# Fitting an antibody to a DUF2059 protein

The surface this antibody covers is mostly helical. On one side, alanine, leucine and aromatic side chains lie among polar neighbors. On the other are an exposed leucine, an aspartate and a short loop. The surface belongs to a DUF2059 domain-containing protein from Aquimarina, and the binder is an antibody Fv, a pair of heavy-chain and light-chain variable domains.

Target sequence: MKNRFIGLVLFFIISLQSIAQQPTLTESVTQYLNINGTTEQYEHAVSSLLVMLKQQYASKNVPDTVWDELSQHKPTAINQIKAMLVSAYRSHFDQVEINDMIDFYKTPTGQQMIKDQTKLTQEDRDKMSFFYNSPTGKKILDESDALNKSVSEISENWSRGLYKSMTALLAEKGYVL

Starting binder: VH: QVQLQQSGPELVRPGASVKMSCKASGYFFLLYAIHWVKQRPGQALEWIGMIKPYNDKTTLNQKFRGKATLNVDKSSNTAYMQLSSLTSEDSAVYYCARKKGSTLYWGQGTTLTVSS VL: DIQMTQSPASLSASVGETVTITCRASENVFYRLTWYQQKQGKSPQLLVYNADKLAEGVPSRFSGSGSGTQFSLKINSLQPEDFGGYFCQHLLGLFWTFGGGTKLEVK

The two are predicted to dock like this:
Amino acid sequence: MKNRFIGLVLFFIISLQSIAQQPTLTESVTQYLNINGTTEQYEHAVSSLLVMLKQQYASKNVPDTVWDELSQHKPTAINQIKAMLVSAYRSHFDQVEINDMIDFYKTPTGQQMIKDQTKLTQEDRDKMSFFYNSPTGKKILDESDALNKSVSEISENWSRGLYKSMTALLAEKGYVL
Amino acid sequence: QVQLQQSGPELVRPGASVKMSCKASGYFFLLYAIHWVKQRPGQALEWIGMIKPYNDKTTLNQKFRGKATLNVDKSSNTAYMQLSSLTSEDSAVYYCARKKGSTLYWGQGTTLTVSS
Amino acid sequence: DIQMTQSPASLSASVGETVTITCRASENVFYRLTWYQQKQGKSPQLLVYNADKLAEGVPSRFSGSGSGTQFSLKINSLQPEDFGGYFCQHLLGLFWTFGGGTKLEVK
Repeated sequence: MKNRFIGLVLFFIISLQSIAQQPTLTESVTQYLNINGTTEQYEHAVSSLLVMLKQQYASKNVPDTVWDELSQHKPTAINQIKAMLVSAYRSHFDQVEINDMIDFYKTPTGQQMIKDQTKLTQEDRDKMSFFYNSPTGKKILDESDALNKSVSEISENWSRGLYKSMTALLAEKGYVL
Repeated sequence: QVQLQQSGPELVRPGASVKMSCKASGYFFLLYAIHWVKQRPGQALEWIGMIKPYNDKTTLNQKFRGKATLNVDKSSNTAYMQLSSLTSEDSAVYYCARKKGSTLYWGQGTTLTVSS
Repeated sequence: DIQMTQSPASLSASVGETVTITCRASENVFYRLTWYQQKQGKSPQLLVYNADKLAEGVPSRFSGSGSGTQFSLKINSLQPEDFGGYFCQHLLGLFWTFGGGTKLEVK
């Protein structure tokens, strides 16, 4: 079992695992949204929506346990918006382009851009320049307006649906404005 | 349609404070930063800073630290800027703006006149 | 911070002339440079985005060019309505910096 014939079997298994481990474009865009700060941004926005709802319902004496229950729906809301955003990104970028974007954002420079742009070093700016002068980087700039228009429309529709969903859940528990 | 509606003109004395507003509509307010910009008569625009409504985080131009304070009211979709210790140098039109990909949505401006 | 150096600060020209306004960025801003027209007492109006893309409704006599650190706005065959203020802005990152502006006046 530990000889050269097993080595051929392991190579075939490794090849299958490499193919099976290759992410789909949908999976790759999802990963990109996680590492470029988009998922975190929407998570904060949902939390802020719940704060806004608490303020609107202040006179209704909604128990904290009800708000905790509403907060349990946050992962579902985030998965919904991410699925919609994945569709938008797939219409603008191919697998190679998304892989390049993931590779850049995984770097310390890419992460520093998300965390605090005021602390970018000259070395960081040079790495940004190299990336944005690449074919993928130029494609990002060229598609920016069309993509941002789609994202804005998607997020507006999703946020209206989310608000309606949350107020419906409150109504099911006997709380209406 | 994205709209940024700013509060009306202000006439104030030196040393006072003023608070101006920028009411947003037509988009998910909590998702997008609001930026503030100053323009003195006949002068270039200056970026004051920005606030992210979803986490209340602000970033100010160093020139405006101690001068400008940025806030949001999430329930009314309104951003506020307070300017303190007013001098004649603060007399300007102030704009709020939001990023639209490669471009901006602009408010109509609020004129501040600081006069003794 | 990225500094924007715009020139000239003022420019006199006649109707029918062609003028060019320039902006230089202290660092690479790629294509993320925007040109605005601003009439006195009005909000800025978009002319060109991403260095060379005309905004909807902008006459074809306007054109933008450049990338990286050097950018130009060209106005061919000036019309009476073209006189006013012009400025550039970069949209890279959190910090916004504007060019110093160009006042285009009728000769």

All structures and outcomes here are a model's predictions, unverified by experiment. Residues are numbered sequentially along each chain, not by a standard antibody scheme.

At the outset, the heavy-chain CDR-H1 and CDR-H2 loops cover the target helix from Gln41 to Leu49, while CDR-H3 reaches target Asp145. The light chain meets target Leu141 and the loop at Gln117. Each trial mutates the current lead, meaning the best design so far, and is compared with it.

## Trial 1: Light-chain 31

Problem: Does predicted binding rise with asparagine in place of light-chain Tyr31?

Solution: Yes, it rises sharply, and this variant becomes the current lead. The CDR-L1 tyrosine rests against target Leu141, whereas asparagine makes no lasting contact. A lost contact does not explain a gain, though the bulky ring may have been crowding its neighbors.

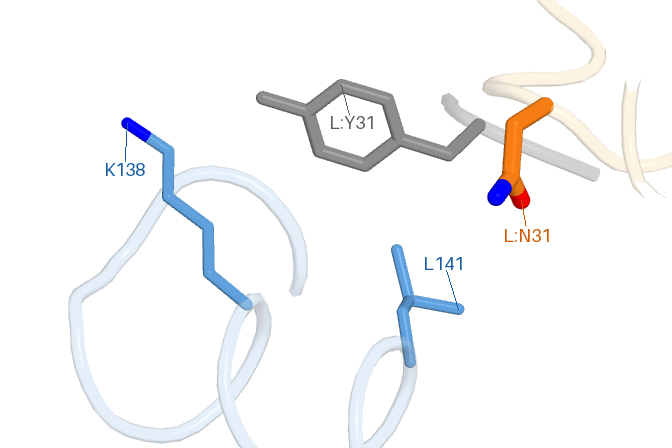
Asparagine in place of light-chain Tyr31 near target Lys138 and Leu141, with the old side chain gray, the new one orange and target residues blue. In every panel, a dashed line is a polar contact in that particular model; the text goes by what most predictions agree on, which may be fewer bonds.

## Trial 2: Heavy-chain 26 and 32

Problem: Do glutamate in place of heavy-chain Gly26 and leucine in place of heavy-chain Tyr32 sacrifice binding strength?

Solution: Yes, predicted strength falls. Both original CDR-H1 residues only graze the target. Glutamate forms a salt bridge with target Arg160, and leucine finds no stable partner. The binder shifts, gaining contacts around target Glu156 and Tyr163, but heavy-chain Phe28 leaves target Ala45 and Trp158, and heavy-chain Leu31 loses its backbone hydrogen bond to target Gln41. The new contacts apparently cannot repay those losses.

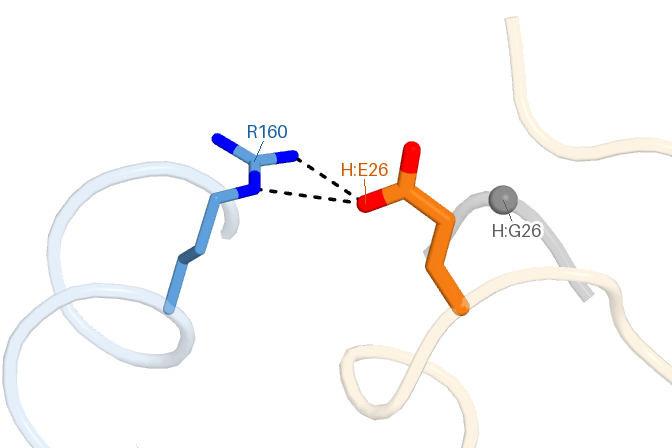
Glutamate in place of heavy-chain Gly26, with target Arg160.

## Trial 3: Heavy-chain 102

Problem: Can you tell whether tyrosine in place of heavy-chain Ser102 damages the interface?

Solution: Yes, predicted binding suffers. The CDR-H3 serine hydrogen-bonds to target Asp145. Tyrosine lies against that aspartate and bonds to target Ser144 instead, while heavy-chain Lys74 loses its hydrogen bond to target Ser48. A small hydroxyl donor seems to suit the carboxylate better than a ring does.

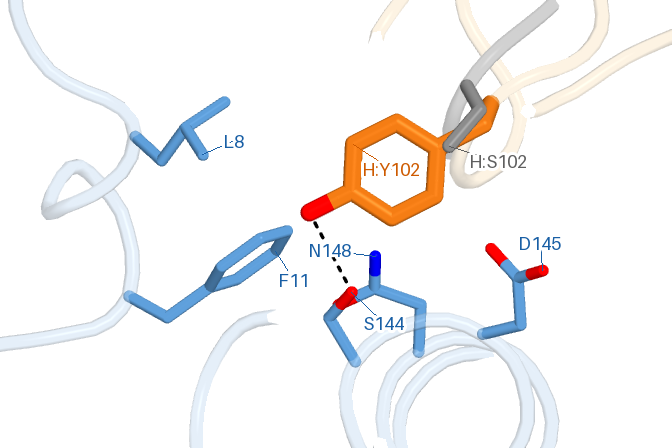
Tyrosine in place of heavy-chain Ser102, near target Ser144, Asp145 and Asn148.

## Trial 4: Heavy-chain 28 and light-chain 95

Problem: What is the binding outcome of leucine in place of heavy-chain Phe28 and isoleucine in place of light-chain Phe95?

Solution: A predicted reduction. In CDR-H1, Phe28 spans target Ala45, Trp158 and Ser159, but leucine reaches only Ser159. In CDR-L3, isoleucine keeps the contact with target Thr118 and adds Gln117. Lost nonpolar packing at position 28 is the likelier cause, although the mutations are not tested separately.

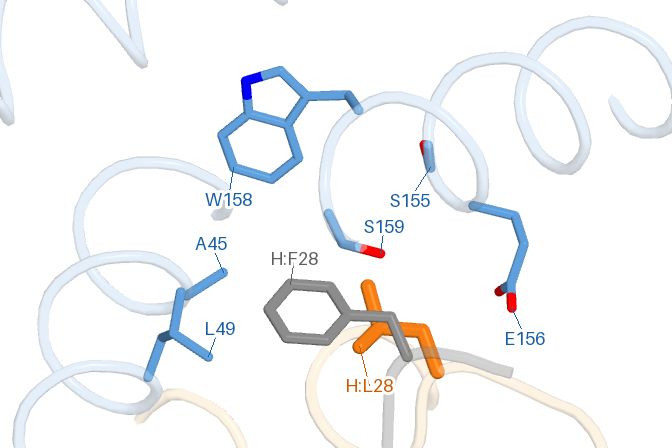
Leucine in place of heavy-chain Phe28, near target Ala45, Trp158 and Ser159.

## Trial 5: Heavy-chain 31 and 54

Problem: With isoleucine in place of heavy-chain Leu31 and asparagine in place of heavy-chain Tyr54, does the variant retain less affinity than the current lead?

Solution: Yes, it is predicted to retain far less. Isoleucine keeps the backbone bond to target Gln41 and the contact with Tyr42, but stops packing against Gln41. In CDR-H2, asparagine still meets target His44 and Ser48 but gives up Gln41 and Ala45. Together the mutations uncover part of this helix, which probably accounts for the drop.

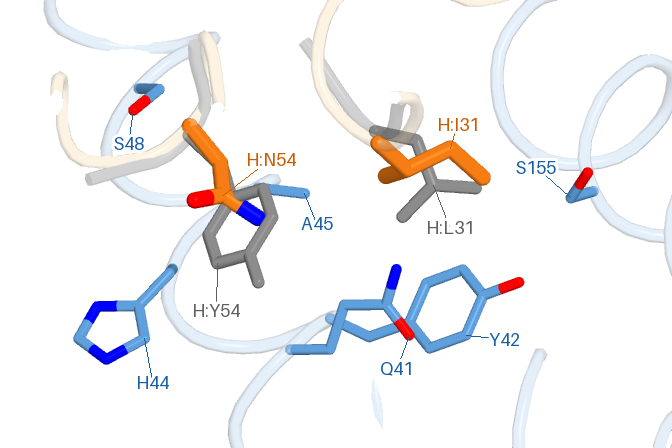
Isoleucine in place of heavy-chain Leu31 and asparagine in place of heavy-chain Tyr54, near target Gln41, His44 and Ala45.

## Trial 6: Heavy-chain 30 and light-chain 93

Problem: Could arginine in place of heavy-chain Leu30 and alanine in place of light-chain Gly93 give a tighter hold?

Solution: No, the predicted hold is much looser, and the model finds no reliable placement for the binder. In the lead, Leu30 sits against target Ser48 and Leu49, while Gly93 only brushes target Gln117. A charge on that largely nonpolar patch is a plausible culprit, but the pairing leaves this unproven.

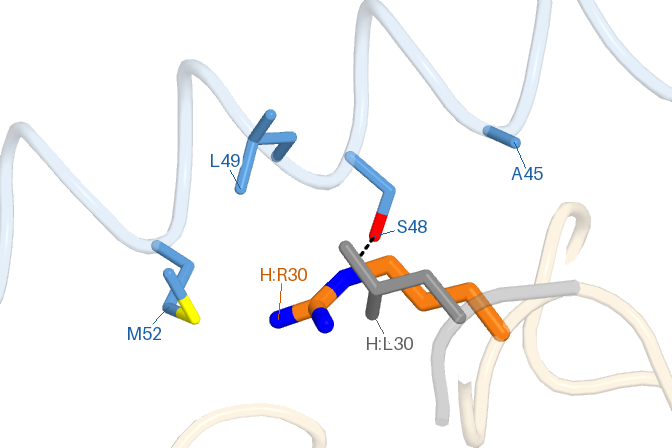
Arginine in place of heavy-chain Leu30, near target Ser48, Leu49 and Met52.

## Trial 7: Heavy-chain 31

Problem: Does modelled binding rise with valine in place of heavy-chain Leu31?

Solution: No, it falls. Like isoleucine, valine keeps the backbone bond to target Gln41 and the contact with Tyr42, yet no longer packs against Gln41. Heavy-chain Leu30 picks up target Ala45, which is not enough. Leucine branches farther from the backbone than either substitute, and that shape seems to fit better.

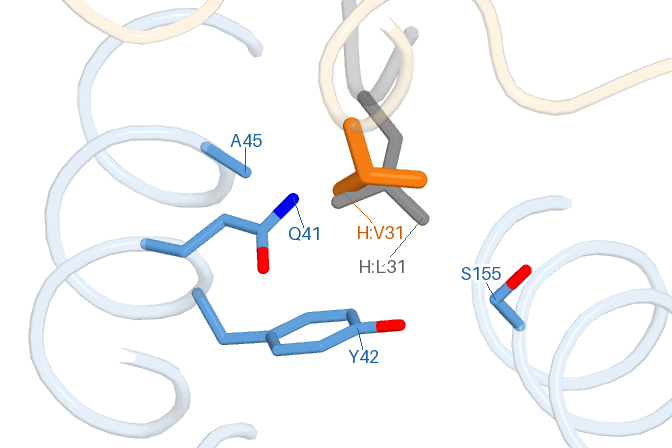
Valine in place of heavy-chain Leu31, near target Gln41 and Tyr42.

## Trial 8: Heavy-chain 54 and light-chain 94

Problem: Do histidine in place of heavy-chain Tyr54 and alanine in place of light-chain Leu94 sacrifice binding strength?

Solution: Yes, a great deal of predicted strength is lost, and the binder has no dependable position. In the lead, Tyr54 covers target Gln41, His44 and Ala45, and Leu94 in CDR-L3 leans on target Gln117. Both side chains shrink, so this trial alone cannot assign blame.

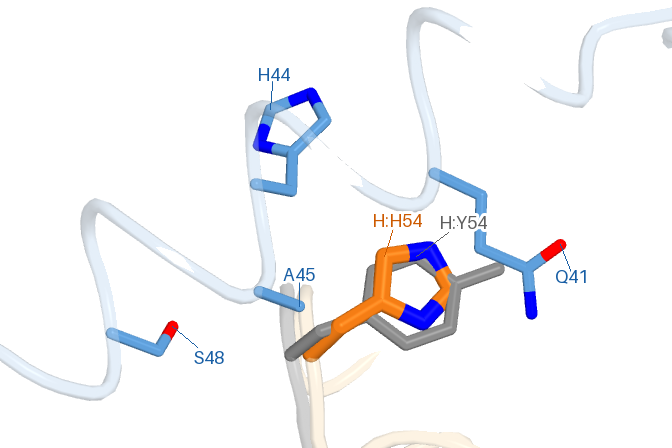
Histidine in place of heavy-chain Tyr54, overlaid on the lead's pose near target Gln41, His44 and Ala45.

## Trial 9: Heavy-chain 54

Problem: Can you tell whether histidine in place of heavy-chain Tyr54, on its own, damages the interface?

Solution: Yes, predicted binding suffers badly, again without a trustworthy placement. This mutation is therefore enough to account for the previous result. Histidine is aromatic, but its smaller, more polar ring probably covers the target helix poorly.

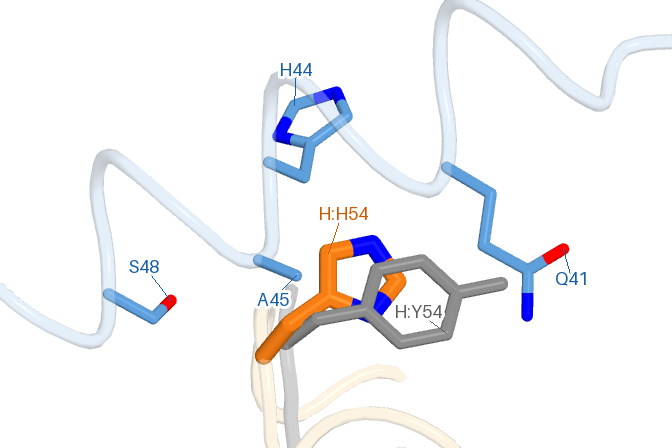
Histidine in place of heavy-chain Tyr54, laid onto the lead's pose beside target Gln41, His44, Ala45 and Ser48.

## Trial 10: Heavy-chain 55

Problem: What is the binding outcome of lysine in place of heavy-chain Asn55?

Solution: A large predicted reduction. Both side chains touch target His44 from CDR-H2, so the contacts do not explain it. The added charge or a changed loop shape could be responsible.

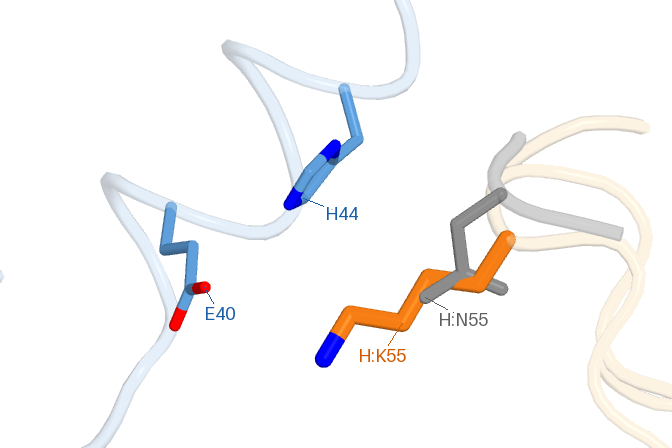
Lysine in place of heavy-chain Asn55, near target Glu40 and His44.

## Trial 11: Light-chain 93 and 94

Problem: With alanine in place of light-chain Gly93 and glycine in place of light-chain Leu94, does the variant retain less affinity than the current lead?

Solution: No, it is predicted to hold more, and both mutations enter the new lead. Alanine still only skims target Gln117. Glycine gives up leucine's packing there but keeps the backbone hydrogen bond, and heavy-chain Phe28 slips off target Trp158. These contacts do not explain the gain, though moving the flexible glycine along may help CDR-L3 settle. Alanine's acceptability here also points toward arginine as the trouble in trial 6.

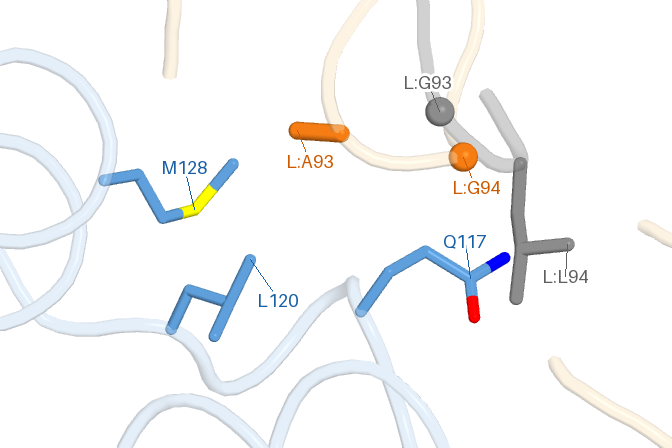
Alanine in place of light-chain Gly93 and glycine in place of light-chain Leu94, near target Gln117, Leu120 and Met128.

## Trial 12: Heavy-chain 31 and light-chain 30

Problem: Could phenylalanine in place of heavy-chain Leu31 and tyrosine in place of light-chain Phe30 give a tighter hold?

Solution: No, the modelled hold is far looser. The new phenylalanine reaches target Ala45, Trp158 and Ser159 but loses the backbone bond to Gln41. It appears to displace heavy-chain Phe28, which parts from target Ala45 and Glu156. In CDR-L1, tyrosine keeps target Leu141 but loses Ser129, Tyr132 and Asn133. Either mutation could be costly.

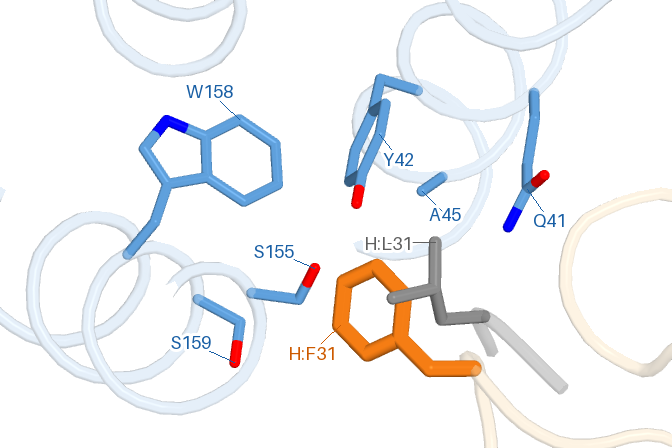
Phenylalanine in place of heavy-chain Leu31, near target Gln41, Tyr42, Ala45 and Trp158.

## Trial 13: Heavy-chain 54 and light-chain 94

Problem: Does computed binding rise with phenylalanine in place of heavy-chain Tyr54 and leucine in place of light-chain Gly94?

Solution: No, it falls. Phenylalanine preserves tyrosine's contacts, and leucine restores packing against target Gln117, so no lost contact explains the decline. Leucine undoes part of trial 11, which may be the reason, but the missing tyrosine hydroxyl could also matter.

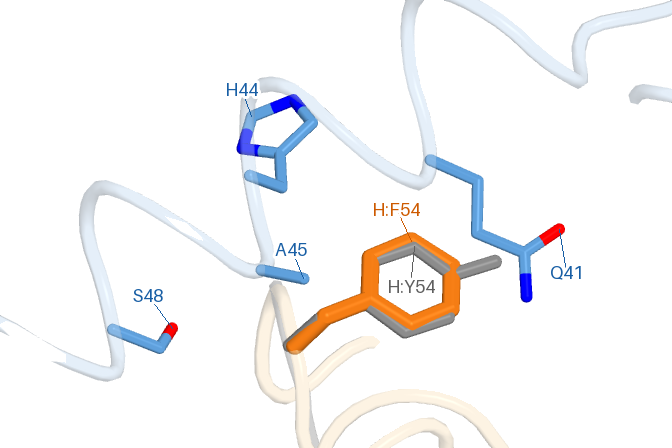
Phenylalanine in place of heavy-chain Tyr54, near target Gln41, His44 and Ala45.

## Trial 14: Heavy-chain 27 and 32

Problem: Do lysine in place of heavy-chain Tyr27 and arginine in place of heavy-chain Tyr32 sacrifice binding strength?

Solution: Yes, predicted strength drops steeply. Both tyrosines touch the target only lightly, around Glu156. Lysine reaches target Tyr163, and arginine just grazes Ser152. Heavy-chain Phe28 loses target Ala45 and its backbone bond to Glu156, while heavy-chain Leu31 stops packing against target Gln41. Trial 2 also replaced Tyr32 and disturbed these neighbors, suggesting that its ring helps position CDR-H1.

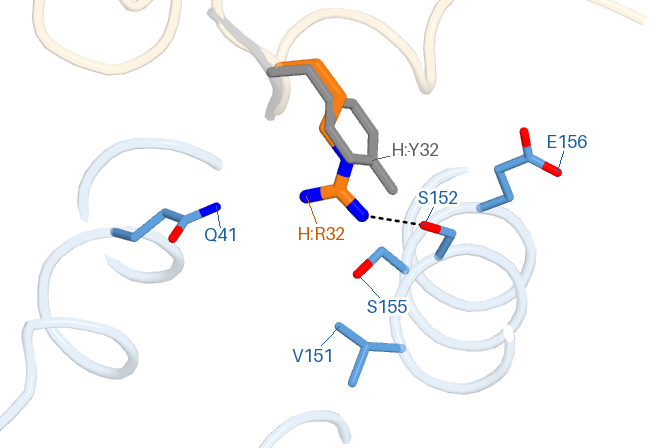
Arginine in place of heavy-chain Tyr32, near target Ser152, Ser155 and Glu156.

## Trial 15: Light-chain 32

Problem: Can you tell whether tyrosine in place of light-chain Arg32 damages the interface?

Solution: Yes, binding is expected to suffer greatly, and no convincing arrangement emerges. The CDR-L1 arginine lies along target Leu141 and hydrogen-bonds to Ser144. Its flexible stem and polar tip do both jobs, which a rigid ring probably cannot.

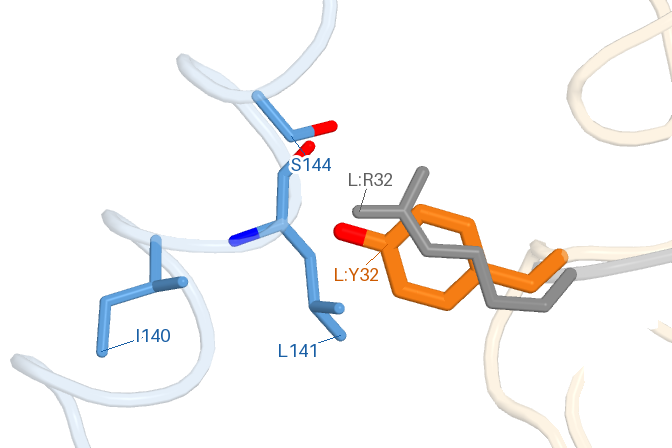
Tyrosine in place of light-chain Arg32, overlaid on the lead's pose near target Ile140, Leu141 and Ser144.

## Trial 16: Heavy-chain 31 and light-chain 94

Problem: What is the binding outcome of tyrosine in place of heavy-chain Leu31 and threonine in place of light-chain Gly94?

Solution: A large predicted reduction. Tyrosine keeps leucine's contacts with target Gln41 and Tyr42, and threonine adds packing and a hydrogen bond at target Gln117. Heavy-chain Phe28 regains target Trp158, while heavy-chain Asn55 loses target His44. That small loss hardly explains the result, and strain at either mutated site is possible.

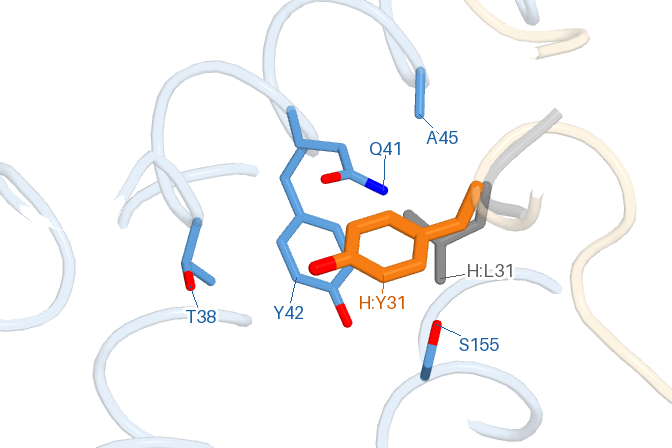
Tyrosine in place of heavy-chain Leu31, near target Thr38, Gln41 and Tyr42.

## Trial 17: Heavy-chain 30 and 54

Problem: With phenylalanine in place of heavy-chain Leu30 and tryptophan in place of heavy-chain Tyr54, does the variant retain less affinity than the current lead?

Solution: No, it is predicted to hold more, and it becomes the lead. Phenylalanine keeps target Ser48 and Leu49 and adds Ala45 and Met52. Tryptophan releases target Ala45 but retains Gln41, His44 and the backbone bond to Ser48. Heavy-chain Phe28 gains target Leu49 and Trp158, and heavy-chain Leu31 gains target Ala45. Fuller nonpolar packing probably drives the improvement, with the credit going to the pair.

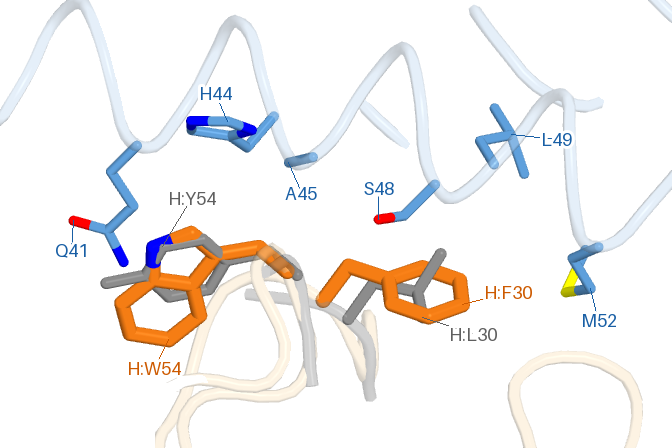
Phenylalanine in place of heavy-chain Leu30 and tryptophan in place of heavy-chain Tyr54, near target His44, Ala45, Leu49 and Met52.

## What the target wants

The best design comes from trial 17. It carries light-chain Asn31, Ala93 and Gly94 with heavy-chain Phe30 and Trp54. It is predicted to bind far better than the starting antibody, and its interface is modelled with confidence.

Final binder: VH: QVQLQQSGPELVRPGASVKMSCKASGYFFFLYAIHWVKQRPGQALEWIGMIKPWNDKTTLNQKFRGKATLNVDKSSNTAYMQLSSLTSEDSAVYYCARKKGSTLYWGQGTTLTVSS VL: DIQMTQSPASLSASVGETVTITCRASENVFNRLTWYQQKQGKSPQLLVYNADKLAEGVPSRFSGSGSGTQFSLKINSLQPEDFGGYFCQHLLAGFWTFGGGTKLEVK

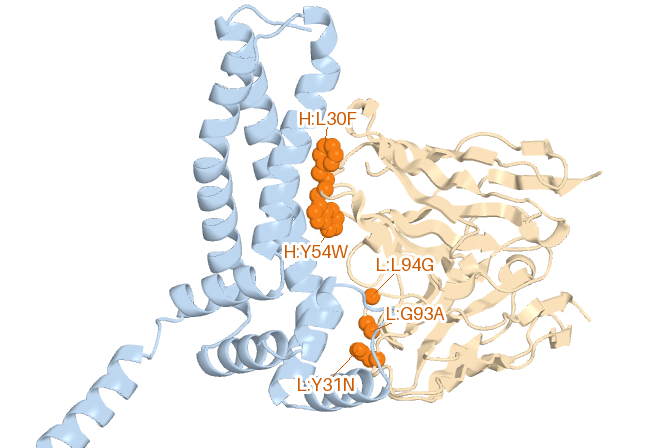
The whole final complex, with the target pale blue, the binder pale orange and side chains that differ from the start as orange spheres.

On the heavy chain, the predictions favor a hydrophobic cluster over target Ala45, Leu49, Met52 and Trp158, with phenylalanines at 28 and 30. They favor leucine at 31 and a large aromatic at 54, both against target Gln41. Tyr32 and Asn55 look worth keeping, as does the small Ser102 bonded to target Asp145.

On the light chain, they favor Phe30 and Arg32 against target Leu141, with asparagine rather than tyrosine between them. The Ala93 and Gly94 pair does well at target Gln117, where a backbone hydrogen bond appears sufficient.

The predictions argue against new charges in CDR-H1 or at heavy-chain 55, small polar side chains at heavy-chain 54, and tyrosine at heavy-chain 102 or light-chain 32. Some of those warnings rest on paired mutations. Added contacts alone are a poor guide here, especially when they pull heavy-chain Phe28 and Leu31 away from the target helix that holds Gln41 and Ala45.